User: What surface does this minibinder cover on the HIT domain of Caenorhabditis elegans NitFhit, the nitrilase and fragile histidine triad fusion protein?

Target: GGLKFARFNIPADHIFYSTPHSFVFVNLKPVTDGHVLVSPKRVVPRLTDLTDAETADLFIVAKKVQAMLEKHHNVTSTTICVQDGKDAGQTVPHVHIHILPRRAGDFGD

Starting binder: SLLEEYRERILKVAREKGFDEEKTEELFDLMDEFAEKFPGNSEFLNINFQIMLNLVEYAEDDEDLEYLIENVREMLESRRN

Structure prediction before any mutation:
Amino acid sequence: GGLKFARFNIPADHIFYSTPHSFVFVNLKPVTDGHVLVSPKRVVPRLTDLTDAETADLFIVAKKVQAMLEKHHNVTSTTICVQDGKDAGQTVPHVHIHILPRRAGDFGD
Amino acid sequence: SLLEEYRERILKVAREKGFDEEKTEELFDLMDEFAEKFPGNSEFLNINFQIMLNLVEYAEDDEDLEYLIENVREMLESRRN
């Protein structure tokens, strides 16, 4: 079976990289090029719920994915963010890092 | 617009999966509320709309869709003040 994001089953073809602690998933037809998510495999709502090993693995994976996406999309800037908690805009109770390759004018601003 | 593109994508998925049209419209109302509260914050809107699209794509039934809707509503209520 696939991995879970909160209560949702993620189809295997949306997962393109994983480690023992983390996985990388994507919308197959993203609105913005290269926007991917990195989450711990354990379903936990807050960054502070992670073990040190999970935290290190999560961010090392994020760094590797950023480098790959910048090369693939020929960009030199990336937004990496975590909305940790509802007041920060977290929509579902499962840690996830957004990785969004950026270029000038991509949002029309 | 970013809102229009995400709404179109979500509508397509919801129709393909046969989700309740009233629940789908409820999600669209919440997305409108997002765009109204955060005008000009395109990156923030994109991040949140992409999650909503992903979760609609992962939803297996109307209960999953309702779960998404309630979580979006709760997040919007927590930021209202």
């Amino acid at each position: 079976g696939g991995l879970k994001f909160a209560r949702f089953n993620i189809p295997a073809d949306h997962i393109f990289y994983s480690t023992p602690h983390s996985f990388v998933f994507v919308n197959l037809k993203p609105v913005t090029d290269g926007h991917v998510l990195v989450s711990p495999k354990r379903v936990v709502p807050r960054l502070t719920d992670l073990t040190d090993a999970e935290t290190a693995d999560l961010f090392i994976v994020a760094k590797k994915v950023q480098a790959m996406l910048e090369k693939h999309h020929n960009v030199t800037s990336t937004t990496i963010c975590v909305q940790d908690g509802k007041d920060a805009g977290q929509t579902v109770p499962h840690v996830h890092i957004h990785i969004l390759p950026r270029r000038a004018g991509d949002f029309g601003d | 617009s970013l809102l229009e593109e995400y709404r179109e994508r979500i509508l397509k998925v919801a129709r393909e999966k046969g989700f309740d049209e009233e629940k789908t419209e409820e999600l669209f109302d919440l997305m409108d509320e997002f765009a109204e509260k955060f005008p000009g914050n395109s990156e923030f809107l994109n991040i949140n709309f992409q999650i909503m699209l992903n979760l609609v794509e992962y939803a297996e039934d109307d209960e999953d869709l309702e779960y998404l809707i309630e979580n979006v509503r709760e997040m919007l209520e927590s930021r209202r003040n």

Model: Mostly loops, along with several strands. Binder helix 3 runs from target F107, past H98, to a hydrophobic patch around F8. Helix 1 meets target V31, and helix 4 reaches target R7, K86 and D87. All structures and binding verdicts here are computed, not measured.

User: What does F44L+N71R+S78K do?

Model: Binder F44 grazes target Q83, N71 grazes target T91 and P93, and S78 hydrogen-bonds to target D87. Predicted binding is about level, so the start remains the working design. R71 bonds to the target's T91 backbone, perhaps offset by K78 sitting near the like-charged target K86.

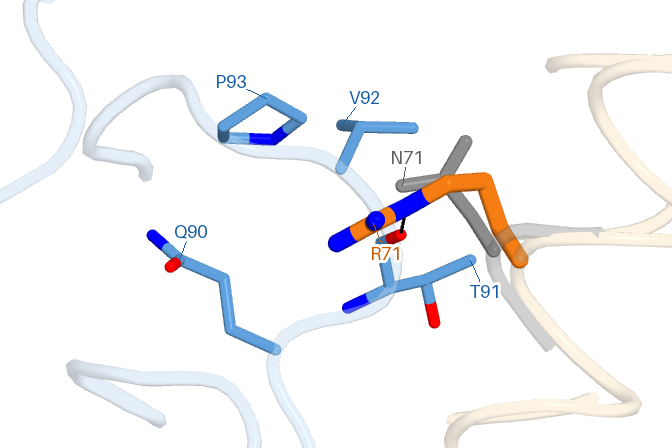
N71R beside target T91 and P93, with the old side chain gray, the new orange and the target blue. Dashes in these pictures mark polar contacts in a single prediction; the text follows the consensus of the predictions, so the two can differ.

User: And N46H?

Model: Binder N46 hydrogen-bonds to target T32 and touches F107. The prediction hardly moves, and the mutant is set aside. Histidine keeps both contacts and adds target H35 and L100, with no evident benefit.

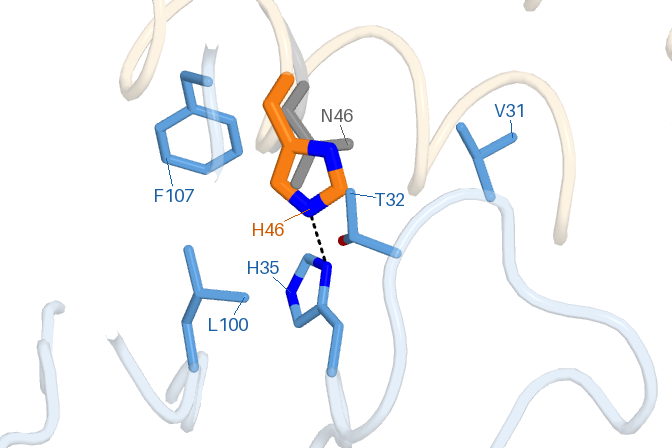
N46H among target T32, H35, L100 and F107.

User: What about E5F+S42A+Q50L?

Model: The original residues rest on target V31, F107 and H35, respectively. This is a poorer predicted binder. L50 adds contact with target V31, but hydrogen bonds to target K29 and T32 disappear, suggesting that this loop needs polar partners.

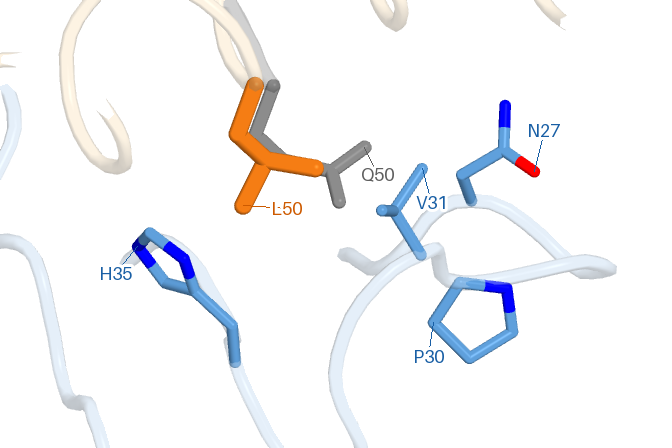
Q50L near target V31 and H35.

User: How does I47H+N48L+E57I fare?

Model: Binder I47 lies against target H98, N48 skims target Q83, G89 and T91, and E57 hydrogen-bonds to target N27. It gives a predicted loss. H47 adds target C81, but I57 cannot make glutamate's bond and helix 1 loses target V31; either could matter.

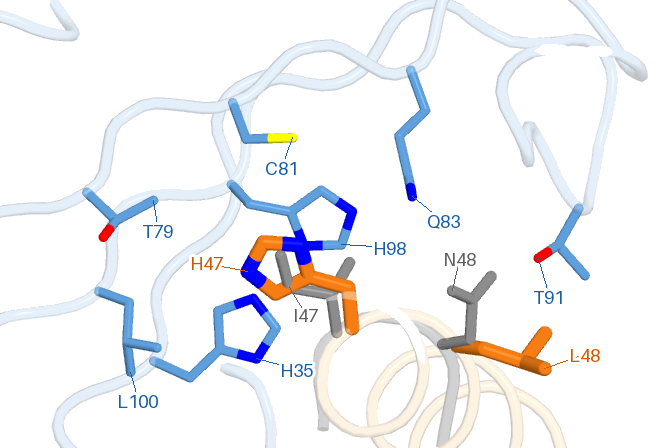
I47H+N48L with target C81, T91 and H98.

User: And N54D alone?

Model: Binder N54 hydrogen-bonds to target N27. A slight predicted gain makes this the working design. Aspartate keeps the bond, possibly as a stronger acceptor, and binder Q50 gains one to the target's V31 backbone.

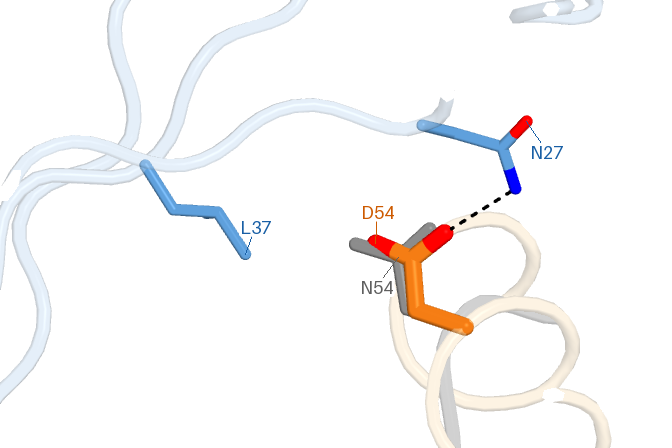
N54D beside target N27 and L37.

User: What comes of D32E+I51L?

Model: Binder D32 has no lasting target contact, while I51 touches target F5, L37 and H98. The mutant is a better predicted binder and is carried forward. L51 sits against target H96 and H98, and binder Y6 gains hydrogen bonds to target T32. Leucine's different branching may seat the binder better, though neither substitution is tested alone.

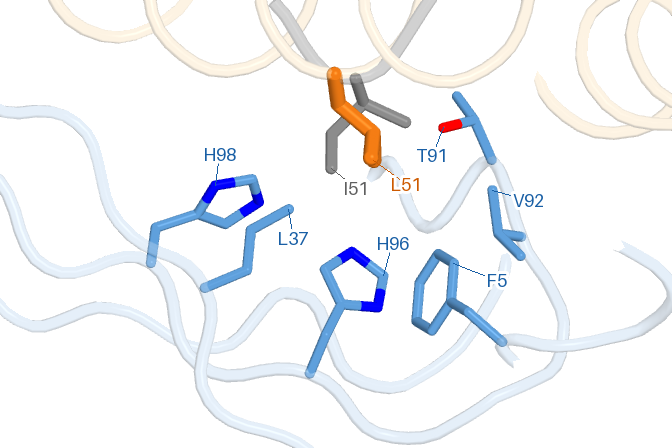
I51L amid target F5, L37, H96 and H98.

User: What about M75Y?

Model: Binder M75 lies along target K86, G89 and T91. The result is a predicted loss. Tyrosine keeps only the latter two, so a flexible chain may follow this loop better than a ring.

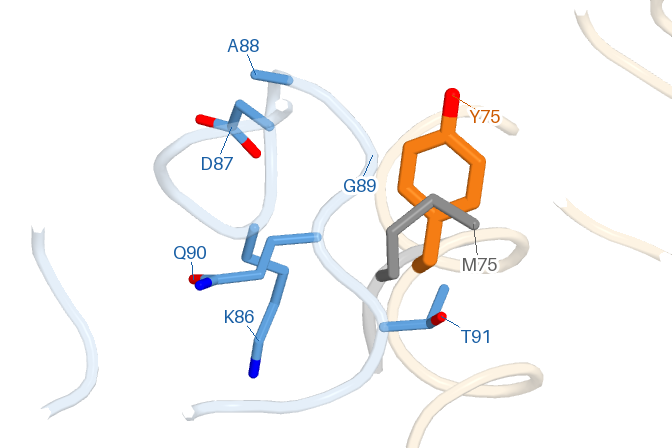
M75Y along target K86, G89 and T91.

User: And F38Y+S78L?

Model: Binder F38 has no persistent target partner; S78 bonds to target D87. Together the substitutions make a poorer predicted binder. Y38 only brushes the target, and L78 puts hydrocarbon against that aspartate, probably a bad trade for a hydrogen bond.

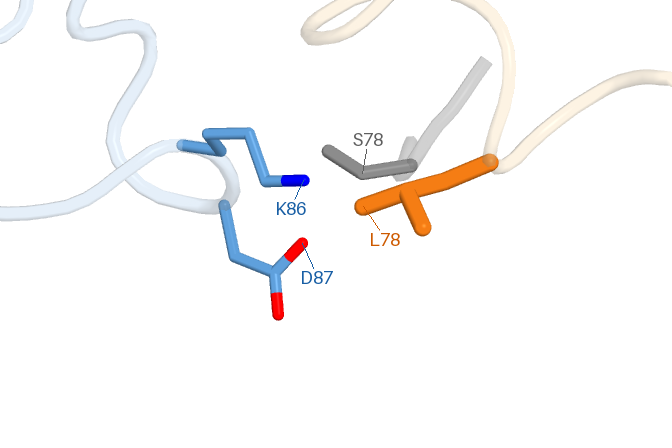
S78L beside target K86 and D87.

User: How about Y6L+Y58D?

Model: Binder Y6 touches target V31 and bonds to T32; Y58 nestles among target F8, I10, P11, H14 and F25. The predicted loss is large. L6 loses steady contact, and D58 retains only target P11 and the H14 hydrogen bond. Lost aromatic packing is a likely cause, though the two sites' shares are unknown.

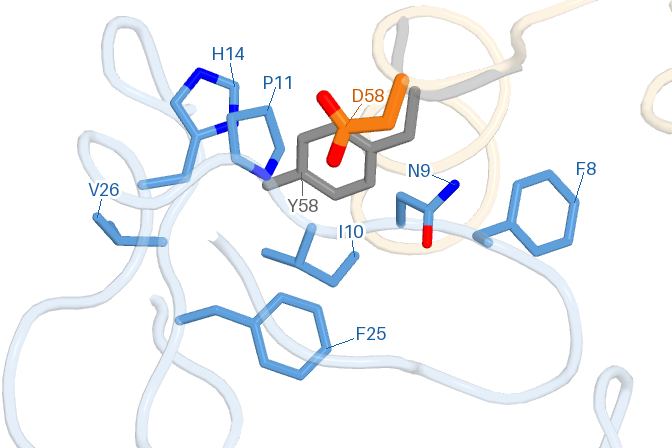
Y58D among target F8, P11, H14 and F25.

User: What does R9A+Q50L do?

Model: Both original residues hydrogen-bond to the target backbone, R9 at K29 and Q50 at V31 and T32. This mutant is a far poorer predicted binder. A9 grazes target V31, and L50 meets target H35 and L100. Neither side chain can hydrogen-bond, which plausibly loosens the hold on this loop.

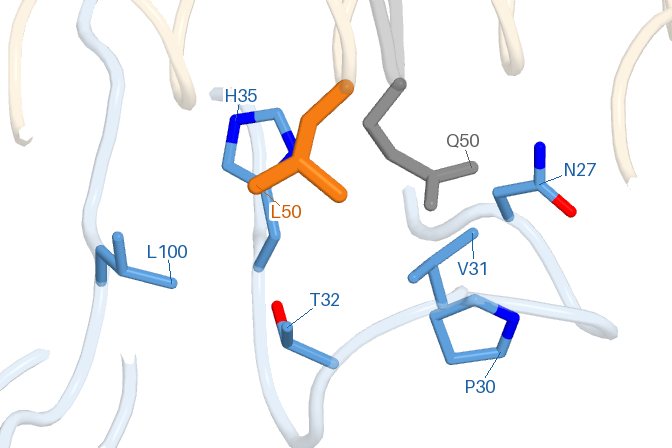
Q50L with target V31, T32, H35 and L100.

User: And I47T+E57S+N71W?

Model: Binder I47 contacts target H35 and H98, E57 bonds to target N27, and N71 skims target T91 and P93. A predicted loss follows. W71 packs broadly and bonds to the target's Q90 backbone, but that may not make up for the smaller T47 or the bond S57 gives up.

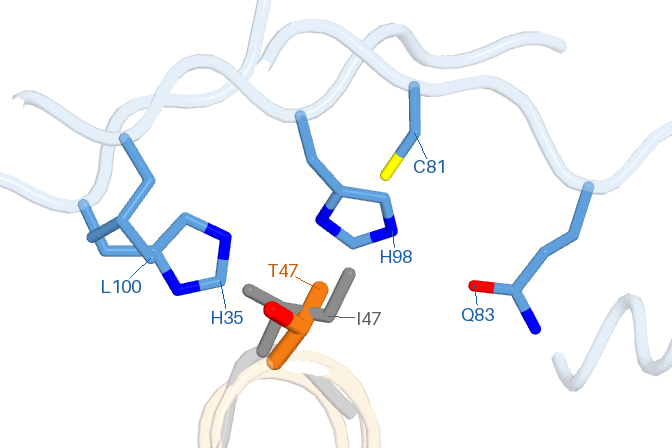
I47T against target H35 and H98.

User: What happens with N46F?

Model: Binder N46 still bonds to target T32 beside F107. There is a large predicted loss. Phenylalanine touches target V31, T32, L100 and F107, but T32 loses bonds from binder positions 6, 46 and 50. Since histidine is tolerated, the trouble is probably lost polarity more than ring shape.

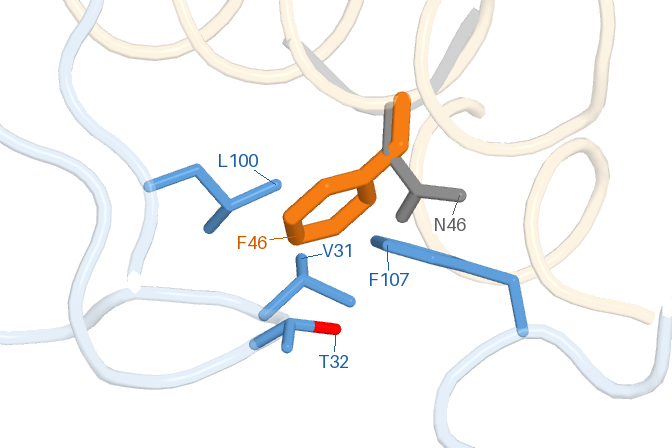
N46F among target V31, T32, L100 and F107.

User: And L55G?

Model: Binder L55 leans on target F5 and F8. Glycine yields a much poorer predicted binder. It scarcely reaches target F8, likely leaving a hydrophobic gap, and may also destabilize helix 3.

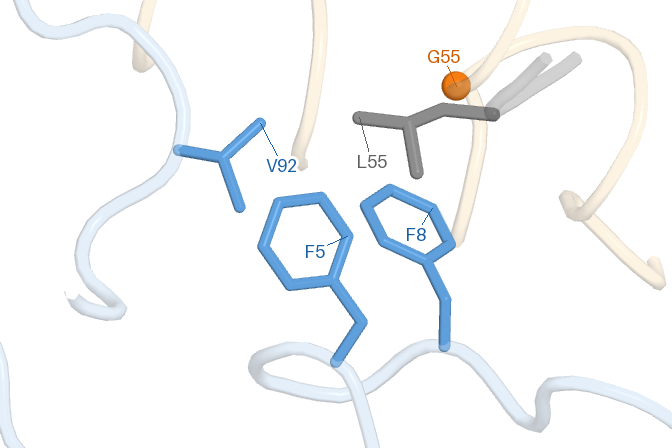
L55G facing target F5, F8 and V92.

User: What about D64S?

Model: Binder D64 forms a salt bridge with target R7 and touches F8. Predicted binding is essentially unchanged, and the working design stays. Serine loses the bridge, which therefore seems dispensable.

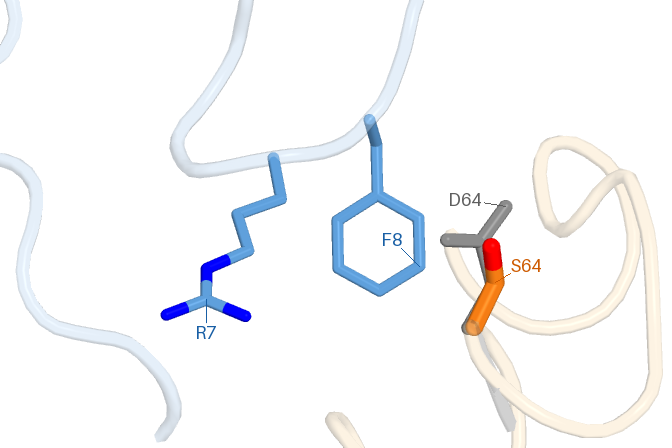
D64S near target R7 and F8.

User: How does F34M+N46H+R79Q fare?

Model: Binder F34 brushes target T91, N46 bonds to target T32, and R79 bonds to the target's D87 backbone. This slightly better predicted binder becomes the working design. M34 makes no stable target contact, H46 preserves its bond, and Q79 bonds to the backbone of both target K86 and D87. N46H alone is neutral in the starting design, so the gain may involve its companions.

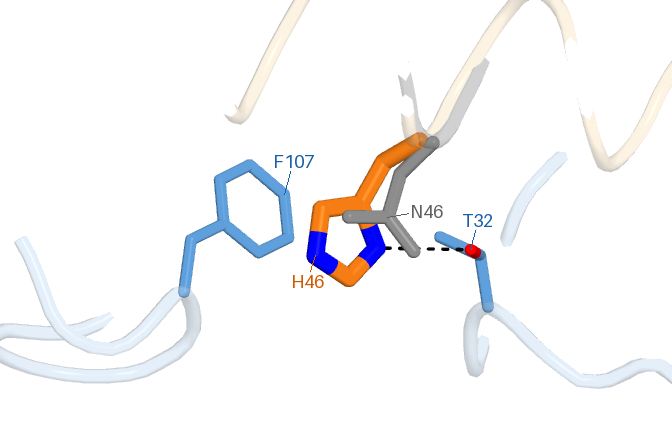
N46H beside target T32 and F107.

User: And G40R+E57F?

Model: Binder G40 just reaches target D109, and E57 bonds to target N27. The outcome is a large predicted loss. The binder's placement becomes too uncertain for contacts to explain why.

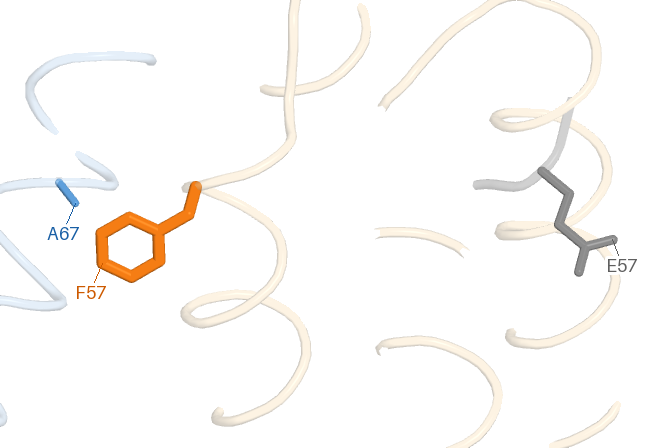
E57F with target A67, the old binder overlaid on the new pose.

User: What does H46Q+L55G do?

Model: Binder H46 bonds to target T32 and touches F107; L55 covers target F5 and F8. The pair makes a far poorer predicted binder. Q46 keeps only target F107, and G55 merely skims target F8. Given its effect alone, L55G could account for this.

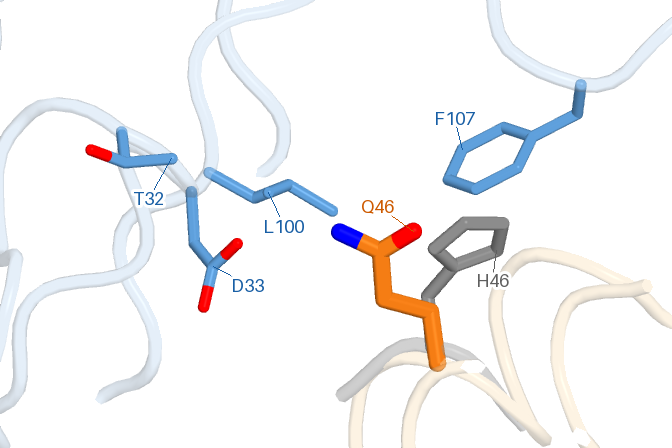
H46Q near target T32 and F107.

User: What about S42Y+E43F+L55Y?

Model: Binder S42 bonds to target D109, E43 bonds to target T79 and pairs with R102, and L55 meets target F5 and F8. A large predicted loss results. All three rings find packing, but the polar links at 42 and 43 vanish and binder Y6 loses target V31 and T32. Lost bonds and added bulk may both contribute.

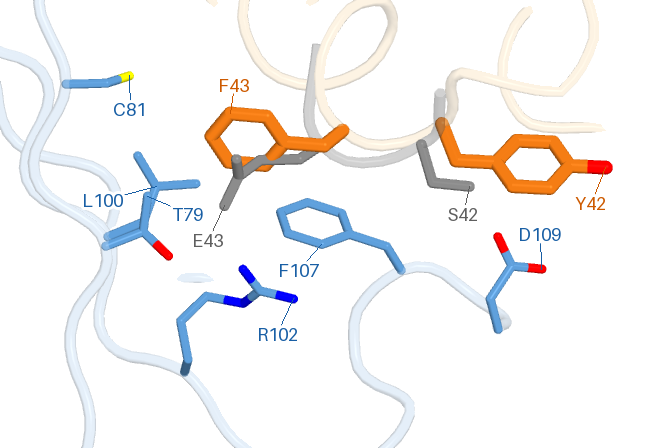
S42Y+E43F among target T79, R102, F107 and D109.

User: Which design comes out best, and what does this target want?

Model: The design carrying D32E+F34M+N46H+I51L+N54D+R79Q is a far better predicted binder than the start, with a confidently modelled interface.

Its sequence: SLLEEYRERILKVAREKGFDEEKTEELFDLMEEMAEKFPGNSEFLHINFQLMLDLVEYAEDDEDLEYLIENVREMLESQRN

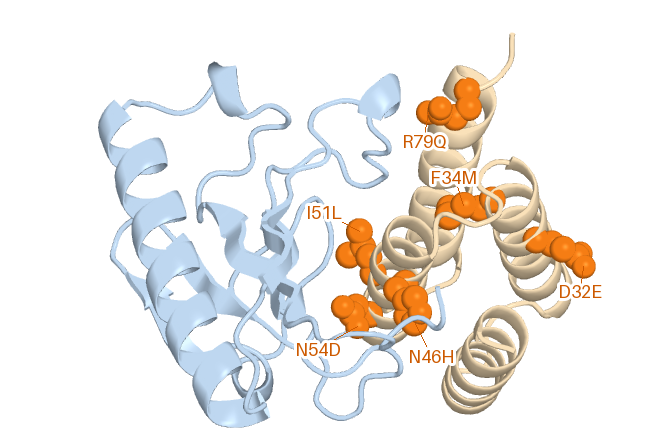
The final complex, with the target pale blue, the binder pale orange and substituted side chains as orange spheres.

The predictions favor a hydrophobic center on binder helix 3: I47 and L51 against target H98 and H96, L55 on target F5 and F8, and aromatic Y58 among target F8, H14 and F25.

Around it, they favor hydrogen bonding. Binder Y6, R9, Q50 and histidine or asparagine at 46 hold the target's K29 to T32 loop, while acidic D54 and E57 meet target N27. Binder S42 and E43 serve target D109, T79 and R102. On helix 4, flexible M75 and polar S78 and Q79 suit the target's K86 to T91 loop.

They disfavor stripping away the side chain at binder position 55, putting tyrosine at 75, and trading polar contacts for greasy bulk. Many of these preferences rest on combined substitutions; the clearest single-site lessons are to keep leucine at 55 and a partner for target T32 at 46.